# Review of an antibody Fv against a YdeI/OmpD-associated protein

The starting design was an antibody Fv set against a largely helical patch near the C-terminal end of its target, an Actinomycetes protein annotated as bacteriocin-protection, YdeI or OmpD-associated. The target sequence may represent a single domain. The structures are computed, and every statement about binding is a prediction from a modeled interface, not a measurement.

Target: MNEITARNAAEWEAWLAAHHDTTKEVWIRTAKKHSGIESIRPDEATEVALCFGWIDSHRRRVDETWFLQRYSPRRKGSHWSAANLTLAAQLIAAGRMRPAGLAEFTRAR

Starting design: VH: QVQLVQSGAEVKKPGSSVKVSCKASGYTDIIFLISWVRQAPGQGLEWMGRILVSYGATNYAQKFQGRVTITADKSTSTAYMELSSLRSEDTAVYYCARSGPSGSSYGALGYWGQGTTVTVSS VL: QSVLTQPPSASGTPGQRVTISCSGSSSNIGRNNVNWYQQLPGTAPKLLIYDNNKRPRGVPDRFSGSKSGTSASLAISGLQSEDEADYYCAAYDSSLNAGVFGGGIKLTVL

The predicted pose of the binder on its target:
């Protein structure tokens, strides 16, 4: 099981830039907010994942401080929620959508 | 093939608004960005904002946030830029530009309208 | 001033090679593609180079682009009188969430 940490969106983005097209899944070890540990926020992580055509899925509790959040490439033919289509359109307009994410958004249409 | 035709020149008083249109022909892509760029006399190019036409999603430069509204009508392939609370320093040529060529990143502005001169004077 | 920095002017003689620079930062050129625009007097800008180094159809191969780190360059070989124009670099800036242009450079052909 591939597991990483990311303190912020930039570290997660760098990981995706290097691995998004060769890796089948990753779990981000995420610190709960009350811990005081610097860790990427789940909504921020999902936003960055969408830029590369990845999605969030299962979440697994580890302990009082940590949980794991799974990310993987979208499967061909997977359904897009209205929320994710809206977010993707916003990311495109903002110039944040990477080629891989744009390809997945185009395929959904 | 792609052509962008803008509405005609306008003379406006300070405090008023202007709405410039940009009609695209040859529109074939479902992901289609129209950007607005202005140029004051003797000055450089200034990016104002853009719209993803099919979804209406917009992004504005901070300088224009609150004064600019960019919209689109998919049925007529026309984008609009409205700038409110006009001042003399808003005197400029206003261009629309479309993303392209095909295969480029969407930040490249491959096709440009002819420009619309807006003059703000008392 | 402009987020992307260009010298205000450059000059050359016919046949010469001229290089036009553009300096930015990690939030723009460092992570995003650079595009170049040519503006002849009294006309709309025209896309000259896109995605760092690609030429649109109809742009002569004497125009080339490159990018290194947070800087970009436009090179014009075999300079011709019709190349006299203003040249702008452009990129998306990820911290401003906006497109940005250089201040433009006036190229004079002597």

Residues are numbered sequentially along each chain, not by an antibody scheme.

The heavy chain supplied most of the interface. In CDR-H1, Ile30, Ile31 and Leu33 covered target Ile92, Leu102, Phe105 and Arg109. In CDR-H2, Leu52, Tyr55 and Ala57 gathered around target Ala89, while Arg50 and Asn59 met target Ala93. Heavy-chain Tyr106 reached target Leu102 from CDR-H3, and light-chain Tyr92 lay against target Ala94 and Gly95.

## 1. Heavy-chain Tyr55Arg

Heavy-chain Tyr55 rested against target Ala89, Phe105 and Arg109, with a hydrogen bond to the arginine. With Tyr55Arg, predicted binding was far weaker than for the starting design. The variant could not be placed reliably, but the mutation probably removed useful aromatic packing while bringing a positive charge near target Arg109.

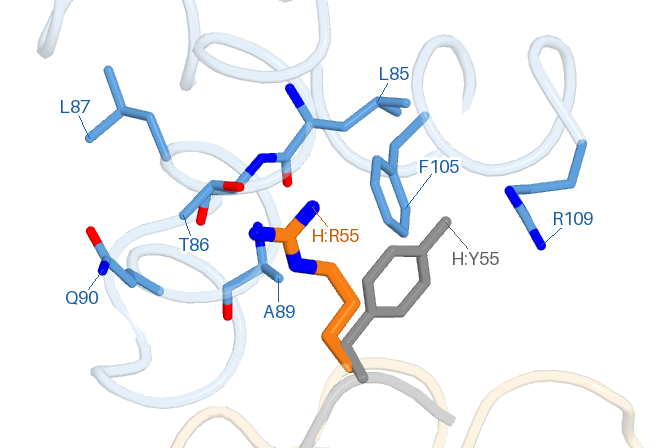
Heavy-chain Tyr55Arg is overlaid on the earlier pose near target Ala89, Phe105 and Arg109, with the old side chain gray, the new one orange and target residues blue. Each close-up shows one of several predicted models, with close polar atoms joined by dashes; the text follows the consensus of the predictions, so the two can differ.

## 2. Heavy-chain Tyr106Met

This step put methionine in place of heavy-chain Tyr106, which touched target Leu102. The calculation strongly disfavored it relative to the starting design. No dependable pose emerged, although the result suggests that a flexible hydrophobic chain could not stand in for tyrosine's broad ring or its hydroxyl.

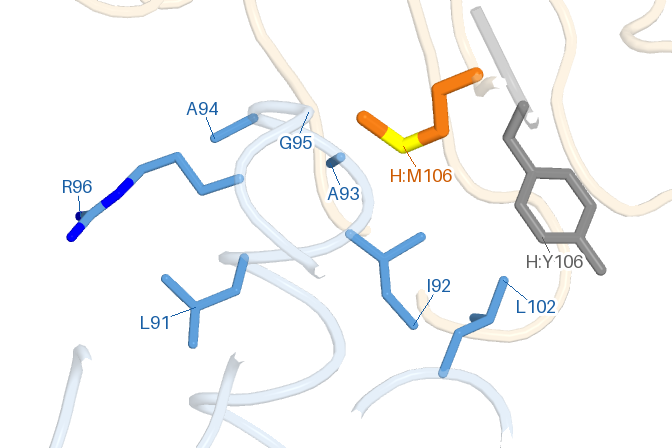
Heavy-chain Tyr106Met is overlaid on the earlier pose near target Ile92, Gly95 and Leu102.

## 3. Heavy-chain Ile30Asp and Asn59Ile

Two heavy-chain mutations came together: Ile30Asp, at a contact with target Arg109, and Asn59Ile, at a contact with target Ala93 and Ala94. Predicted affinity fell, so the starting design stayed. The new contacts were uncertain, and neither mutation could be blamed individually. Any attraction between the aspartate and target Arg109 was apparently insufficient to offset the cost.

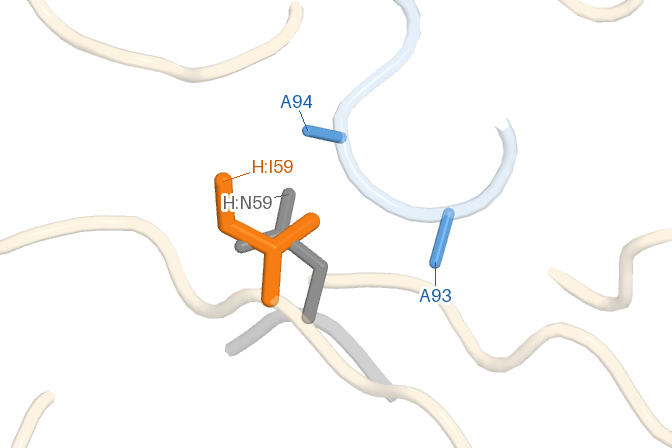
Heavy-chain Asn59Ile is shown with target Ala93 and Ala94.

## 4. Heavy-chain Gly103Ile

Heavy-chain Gly103, in CDR-H3, had no consistent contact with the target. Gly103Ile was predicted to strengthen binding and gave the best design so far. The isoleucine reached target Leu102 and Thr106, and heavy-chain Ala57 gained contact with target Gln90. A branched nonpolar side chain probably helped by covering helix surface that glycine had left open.

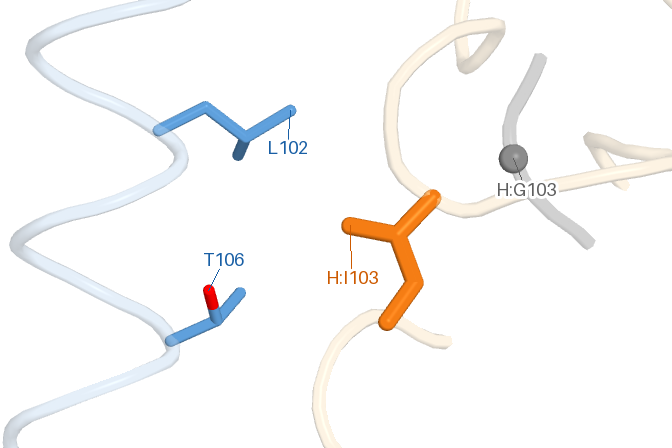
Heavy-chain Gly103Ile is shown with target Leu102 and Thr106, with the old binder overlaid on the new pose.

## 5. Heavy-chain Leu33Arg

With Gly103Ile retained, arginine replaced heavy-chain Leu33, which sat against target Ile92. The mutation was predicted to destabilize the complex severely. The model settled on no clear arrangement. A long, charged side chain was probably a poor partner for the nonpolar isoleucine.

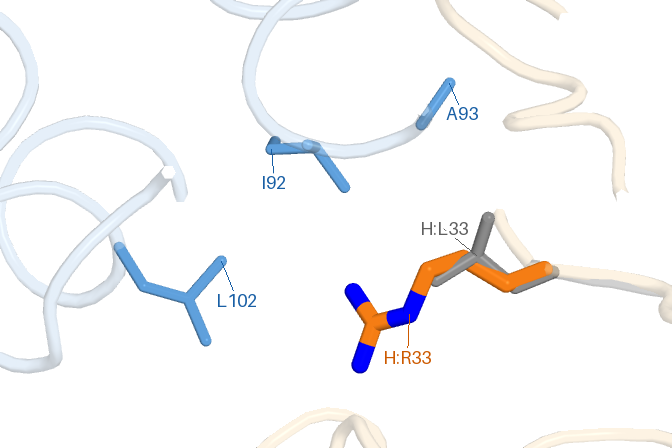
Heavy-chain Leu33Arg is overlaid on the earlier pose near target Ile92, Ala93 and Leu102.

## 6. Heavy-chain Leu33Asn

The same heavy-chain leucine, beside target Ile92, was next changed to asparagine. Predicted affinity fell far below that of the best design so far, and the pose was unresolved. Asparagine is neutral and near leucine in size, which suggests that this site needed hydrophobic character as well as a suitable fit.

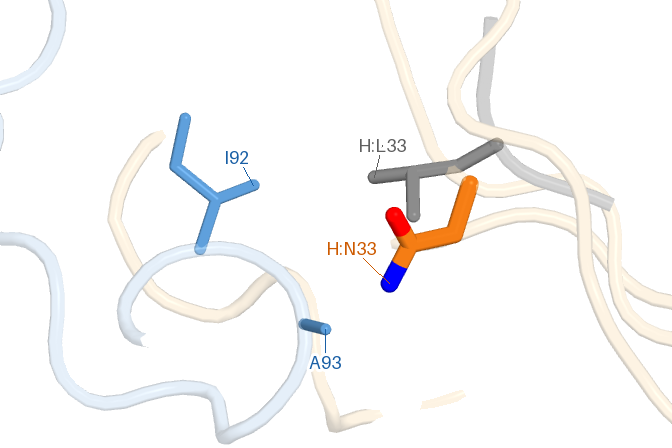
Heavy-chain Leu33Asn is shown with target Ile92 and Ala93.

## 7. Heavy-chain Ala57Leu

Heavy-chain Ala57 lay against target Ala89 and Gln90. Enlarging it to leucine was strongly disfavored by the calculation.

The leucine only grazed target Leu85 and Ala89, and the binder shifted. Heavy-chain Arg50 lost its hydrogen bond to the target Ala93 backbone, while heavy-chain Leu52 and Tyr55 left target Ile92 and Ala89, respectively. New contacts from heavy-chain Leu33, Leu52 and Tyr55 to target Ala93, Phe105 and Leu85, respectively, did not appear to compensate. The site probably had too little room for leucine.

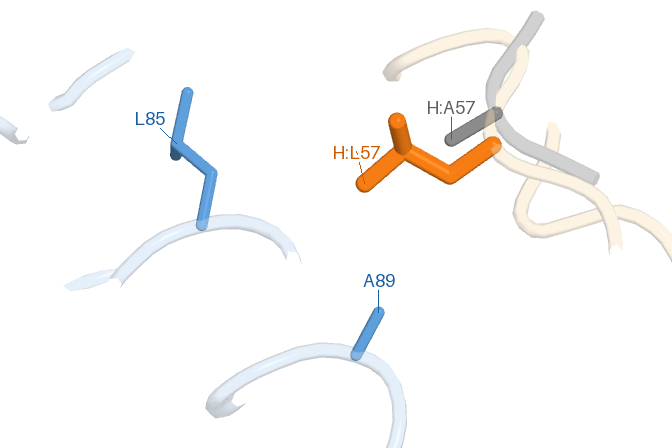
Heavy-chain Ala57Leu is shown with target Leu85 and Ala89, with the old binder overlaid on the new pose.

## 8. Heavy-chain Ile31Trp

Tryptophan replaced heavy-chain Ile31, which by then touched target Leu102, Phe105 and Thr106. Predicted binding was weaker than for the best design so far.

The ring kept target Phe105 and reached Arg109 but gave up Leu102 and Thr106. Neighboring heavy-chain Ile30 also lost target Thr106 and Arg109. Although heavy-chain Tyr55 gained target Leu85 and heavy-chain Asn59 formed a hydrogen bond to the target Ala93 backbone, the extra bulk seems to have spoiled the fit of CDR-H1 along the helix.

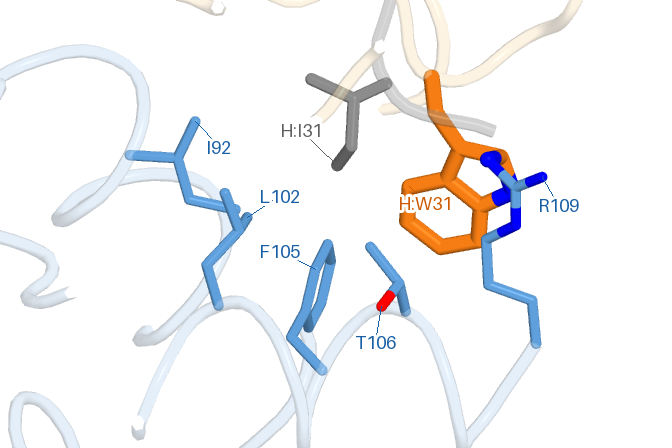
Heavy-chain Ile31Trp is shown with target Leu102, Phe105, Thr106 and Arg109.

## 9. Light-chain Tyr92Arg

Light-chain Tyr92, in CDR-L3, touched target Ala94 and Gly95 and hydrogen-bonded to the Ala94 backbone. With Tyr92Arg, predicted affinity rose, and the mutation joined heavy-chain Gly103Ile in the best design so far.

Arginine preserved the hydrogen bond and the Gly95 contact. Heavy-chain Arg50 added packing against target Ala93 and a hydrogen bond to the target Ala94 backbone, while heavy-chain Tyr106 reached target Met97. The new arginine sat near the like-charged target Arg96, but a similar close approach between light-chain Arg31 and target Arg98 disappeared. The benefit may therefore have come from better seating of the surrounding residues.

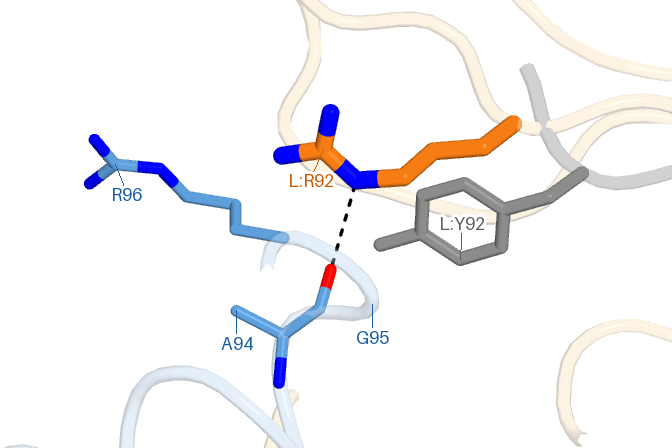
Light-chain Tyr92Arg is shown with target Ala94, Gly95 and Arg96.

## 10. Heavy-chain Arg50His

Heavy-chain Arg50 now rested on target Ala93 and hydrogen-bonded to the backbone of Ala93 and Ala94. Arg50His was predicted to weaken binding sharply. Histidine kept only the bond to Ala93. Heavy-chain Leu33 also lost target Ile92, and heavy-chain Asn59 lost both alanines. The shorter side chain probably could not match arginine's reach and hydrogen-bond donors at the helix end, where exposed backbone carbonyls tend to suit a positive group.

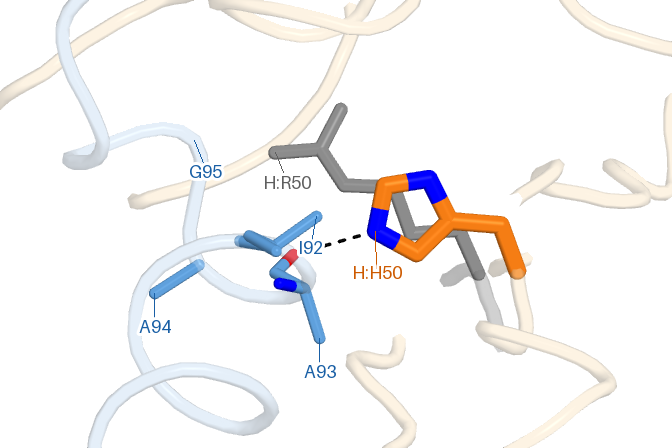
Heavy-chain Arg50His is shown with target Ile92, Ala93, Ala94 and Gly95.

## 11. Heavy-chain Leu33Gly

Heavy-chain Leu33Gly removed a side chain that met target Ile92. Predicted binding was much weaker, and no trustworthy pose was obtained. Together with the arginine and asparagine results, this pointed to lost hydrophobic packing as the shared cause, though glycine may also have loosened the backbone.

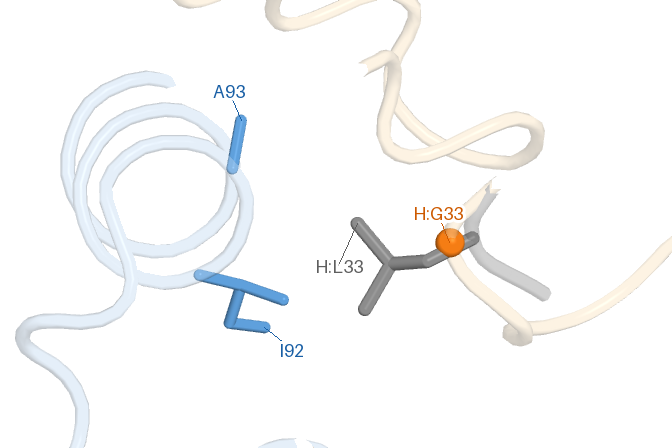
Heavy-chain Leu33Gly is overlaid on the earlier pose near target Ile92 and Ala93.

## 12. Heavy-chain Tyr55Asp

In the best design so far, heavy-chain Tyr55 contacted target Ala89 and Phe105. Changing it to aspartate was predicted to destabilize the complex greatly, and the variant's placement was uncertain. Since both positive and negative replacements had fared badly, loss of the ring's nonpolar surface was a likelier explanation than the sign of the charge.

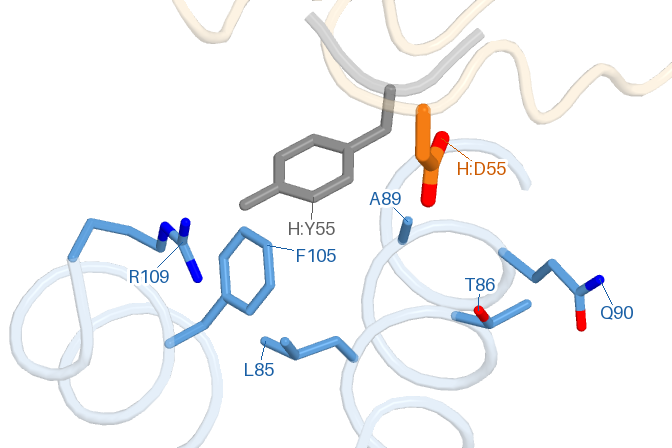
Heavy-chain Tyr55Asp is overlaid on the earlier pose near target Ala89, Phe105 and Arg109.

## 13. Heavy-chain Gly107Leu and light-chain Gly99Ser

This step paired heavy-chain Gly107Leu in CDR-H3 with light-chain Gly99Ser in CDR-L3. Neither glycine had touched the target consistently. The pair was favored by the calculation, and both mutations were carried forward.

The leucine settled against target Gly95, and heavy-chain Ile31 gained target Ile92, while the serine made no persistent target contact. Added packing over the target loop is a plausible explanation, but the mutations were not separated, and the serine could have contributed indirectly.

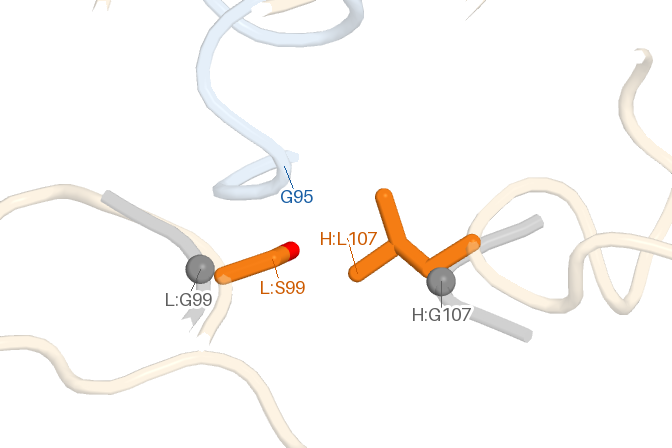
Heavy-chain Gly107Leu and light-chain Gly99Ser are shown with target Gly95.

## 14. Heavy-chain Ile30Glu

Glutamate replaced heavy-chain Ile30, which lay against target Thr106 and Arg109. Predicted affinity was essentially unchanged, and isoleucine was kept. The glutamate formed a salt bridge with target Arg109, while heavy-chain Ile31 gained that arginine but lost target Ile92 and Leu102. The charge pairing may have roughly balanced the lost packing.

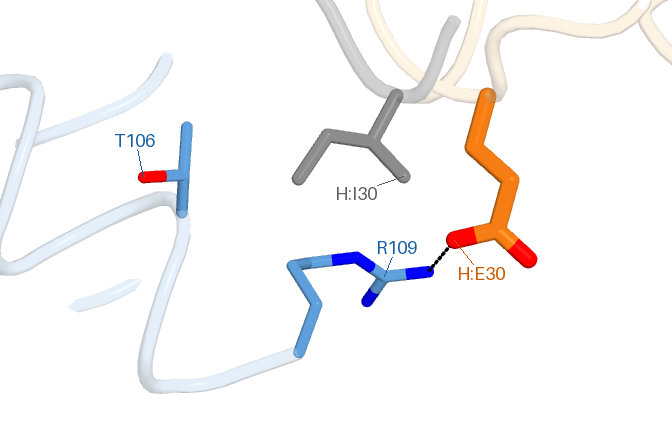
Heavy-chain Ile30Glu is shown with target Thr106 and Arg109.

## 15. Heavy-chain Tyr55Phe

Heavy-chain Tyr55Phe took the hydroxyl off the ring that touched target Ala89 and Phe105. Predicted binding stayed about level, so tyrosine remained. Phenylalanine preserved those contacts and added target Arg109, while heavy-chain Ile31 lost target Ile92. Set beside the charged replacements, this suggested that the ring mattered and the hydroxyl was dispensable.

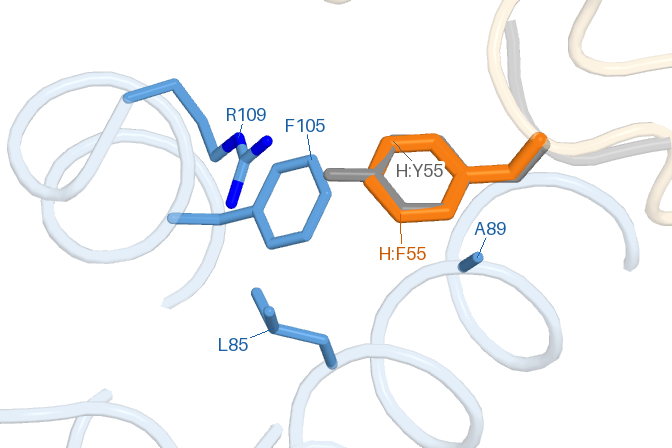
Heavy-chain Tyr55Phe is shown with target Leu85, Ala89, Phe105 and Arg109.

## The best design overall

The design from step 13 ranked highest, carrying heavy-chain Gly103Ile and Gly107Leu with light-chain Tyr92Arg and Gly99Ser. Its predicted binding was far stronger than that of the starting design, and its interface was modeled with confidence.

Final design: VH: QVQLVQSGAEVKKPGSSVKVSCKASGYTDIIFLISWVRQAPGQGLEWMGRILVSYGATNYAQKFQGRVTITADKSTSTAYMELSSLRSEDTAVYYCARSGPSISSYLALGYWGQGTTVTVSS VL: QSVLTQPPSASGTPGQRVTISCSGSSSNIGRNNVNWYQQLPGTAPKLLIYDNNKRPRGVPDRFSGSKSGTSASLAISGLQSEDEADYYCAARDSSLNASVFGGGIKLTVL

In this model, heavy-chain Tyr106 touched target Ile92, Gly95, Met97 and Leu102 and hydrogen-bonded to the backbone of Gly95 and Met97. Heavy-chain Ile103 was no longer among the consistent contacts, so its role in the finished design was unclear.

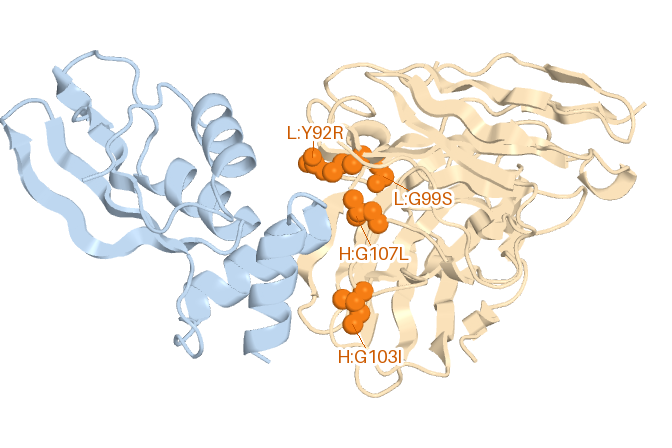
The final complex is shown with the target pale blue, the binder pale orange and the side chains that differ from the start as orange spheres.

## What this target wants from a binder

The predictions favored nonpolar coverage of target Ala89, Ile92, Leu102 and Phe105. On the heavy chain, that meant leucine at 33, tyrosine or phenylalanine at 55, and tyrosine over methionine at 106. Size also mattered: isoleucine was preferred to tryptophan at 31, and alanine to leucine at 57.

At the helix end around target Ala93 and Ala94, the predictions favored long hydrogen-bond donors to the backbone, supplied by heavy-chain Arg50 and light-chain Arg92. They also favored hydrophobic side chains in place of glycine at heavy-chain 103 and 107, the latter tested only alongside light-chain Gly99Ser. Heavy-chain position 30 accepted either packing or a salt bridge with target Arg109.

The changes to avoid, on these predictions, were polar or absent side chains at heavy-chain 33, charges at heavy-chain 55, histidine in place of heavy-chain Arg50, and added bulk where a smaller side chain already fitted the target's helices.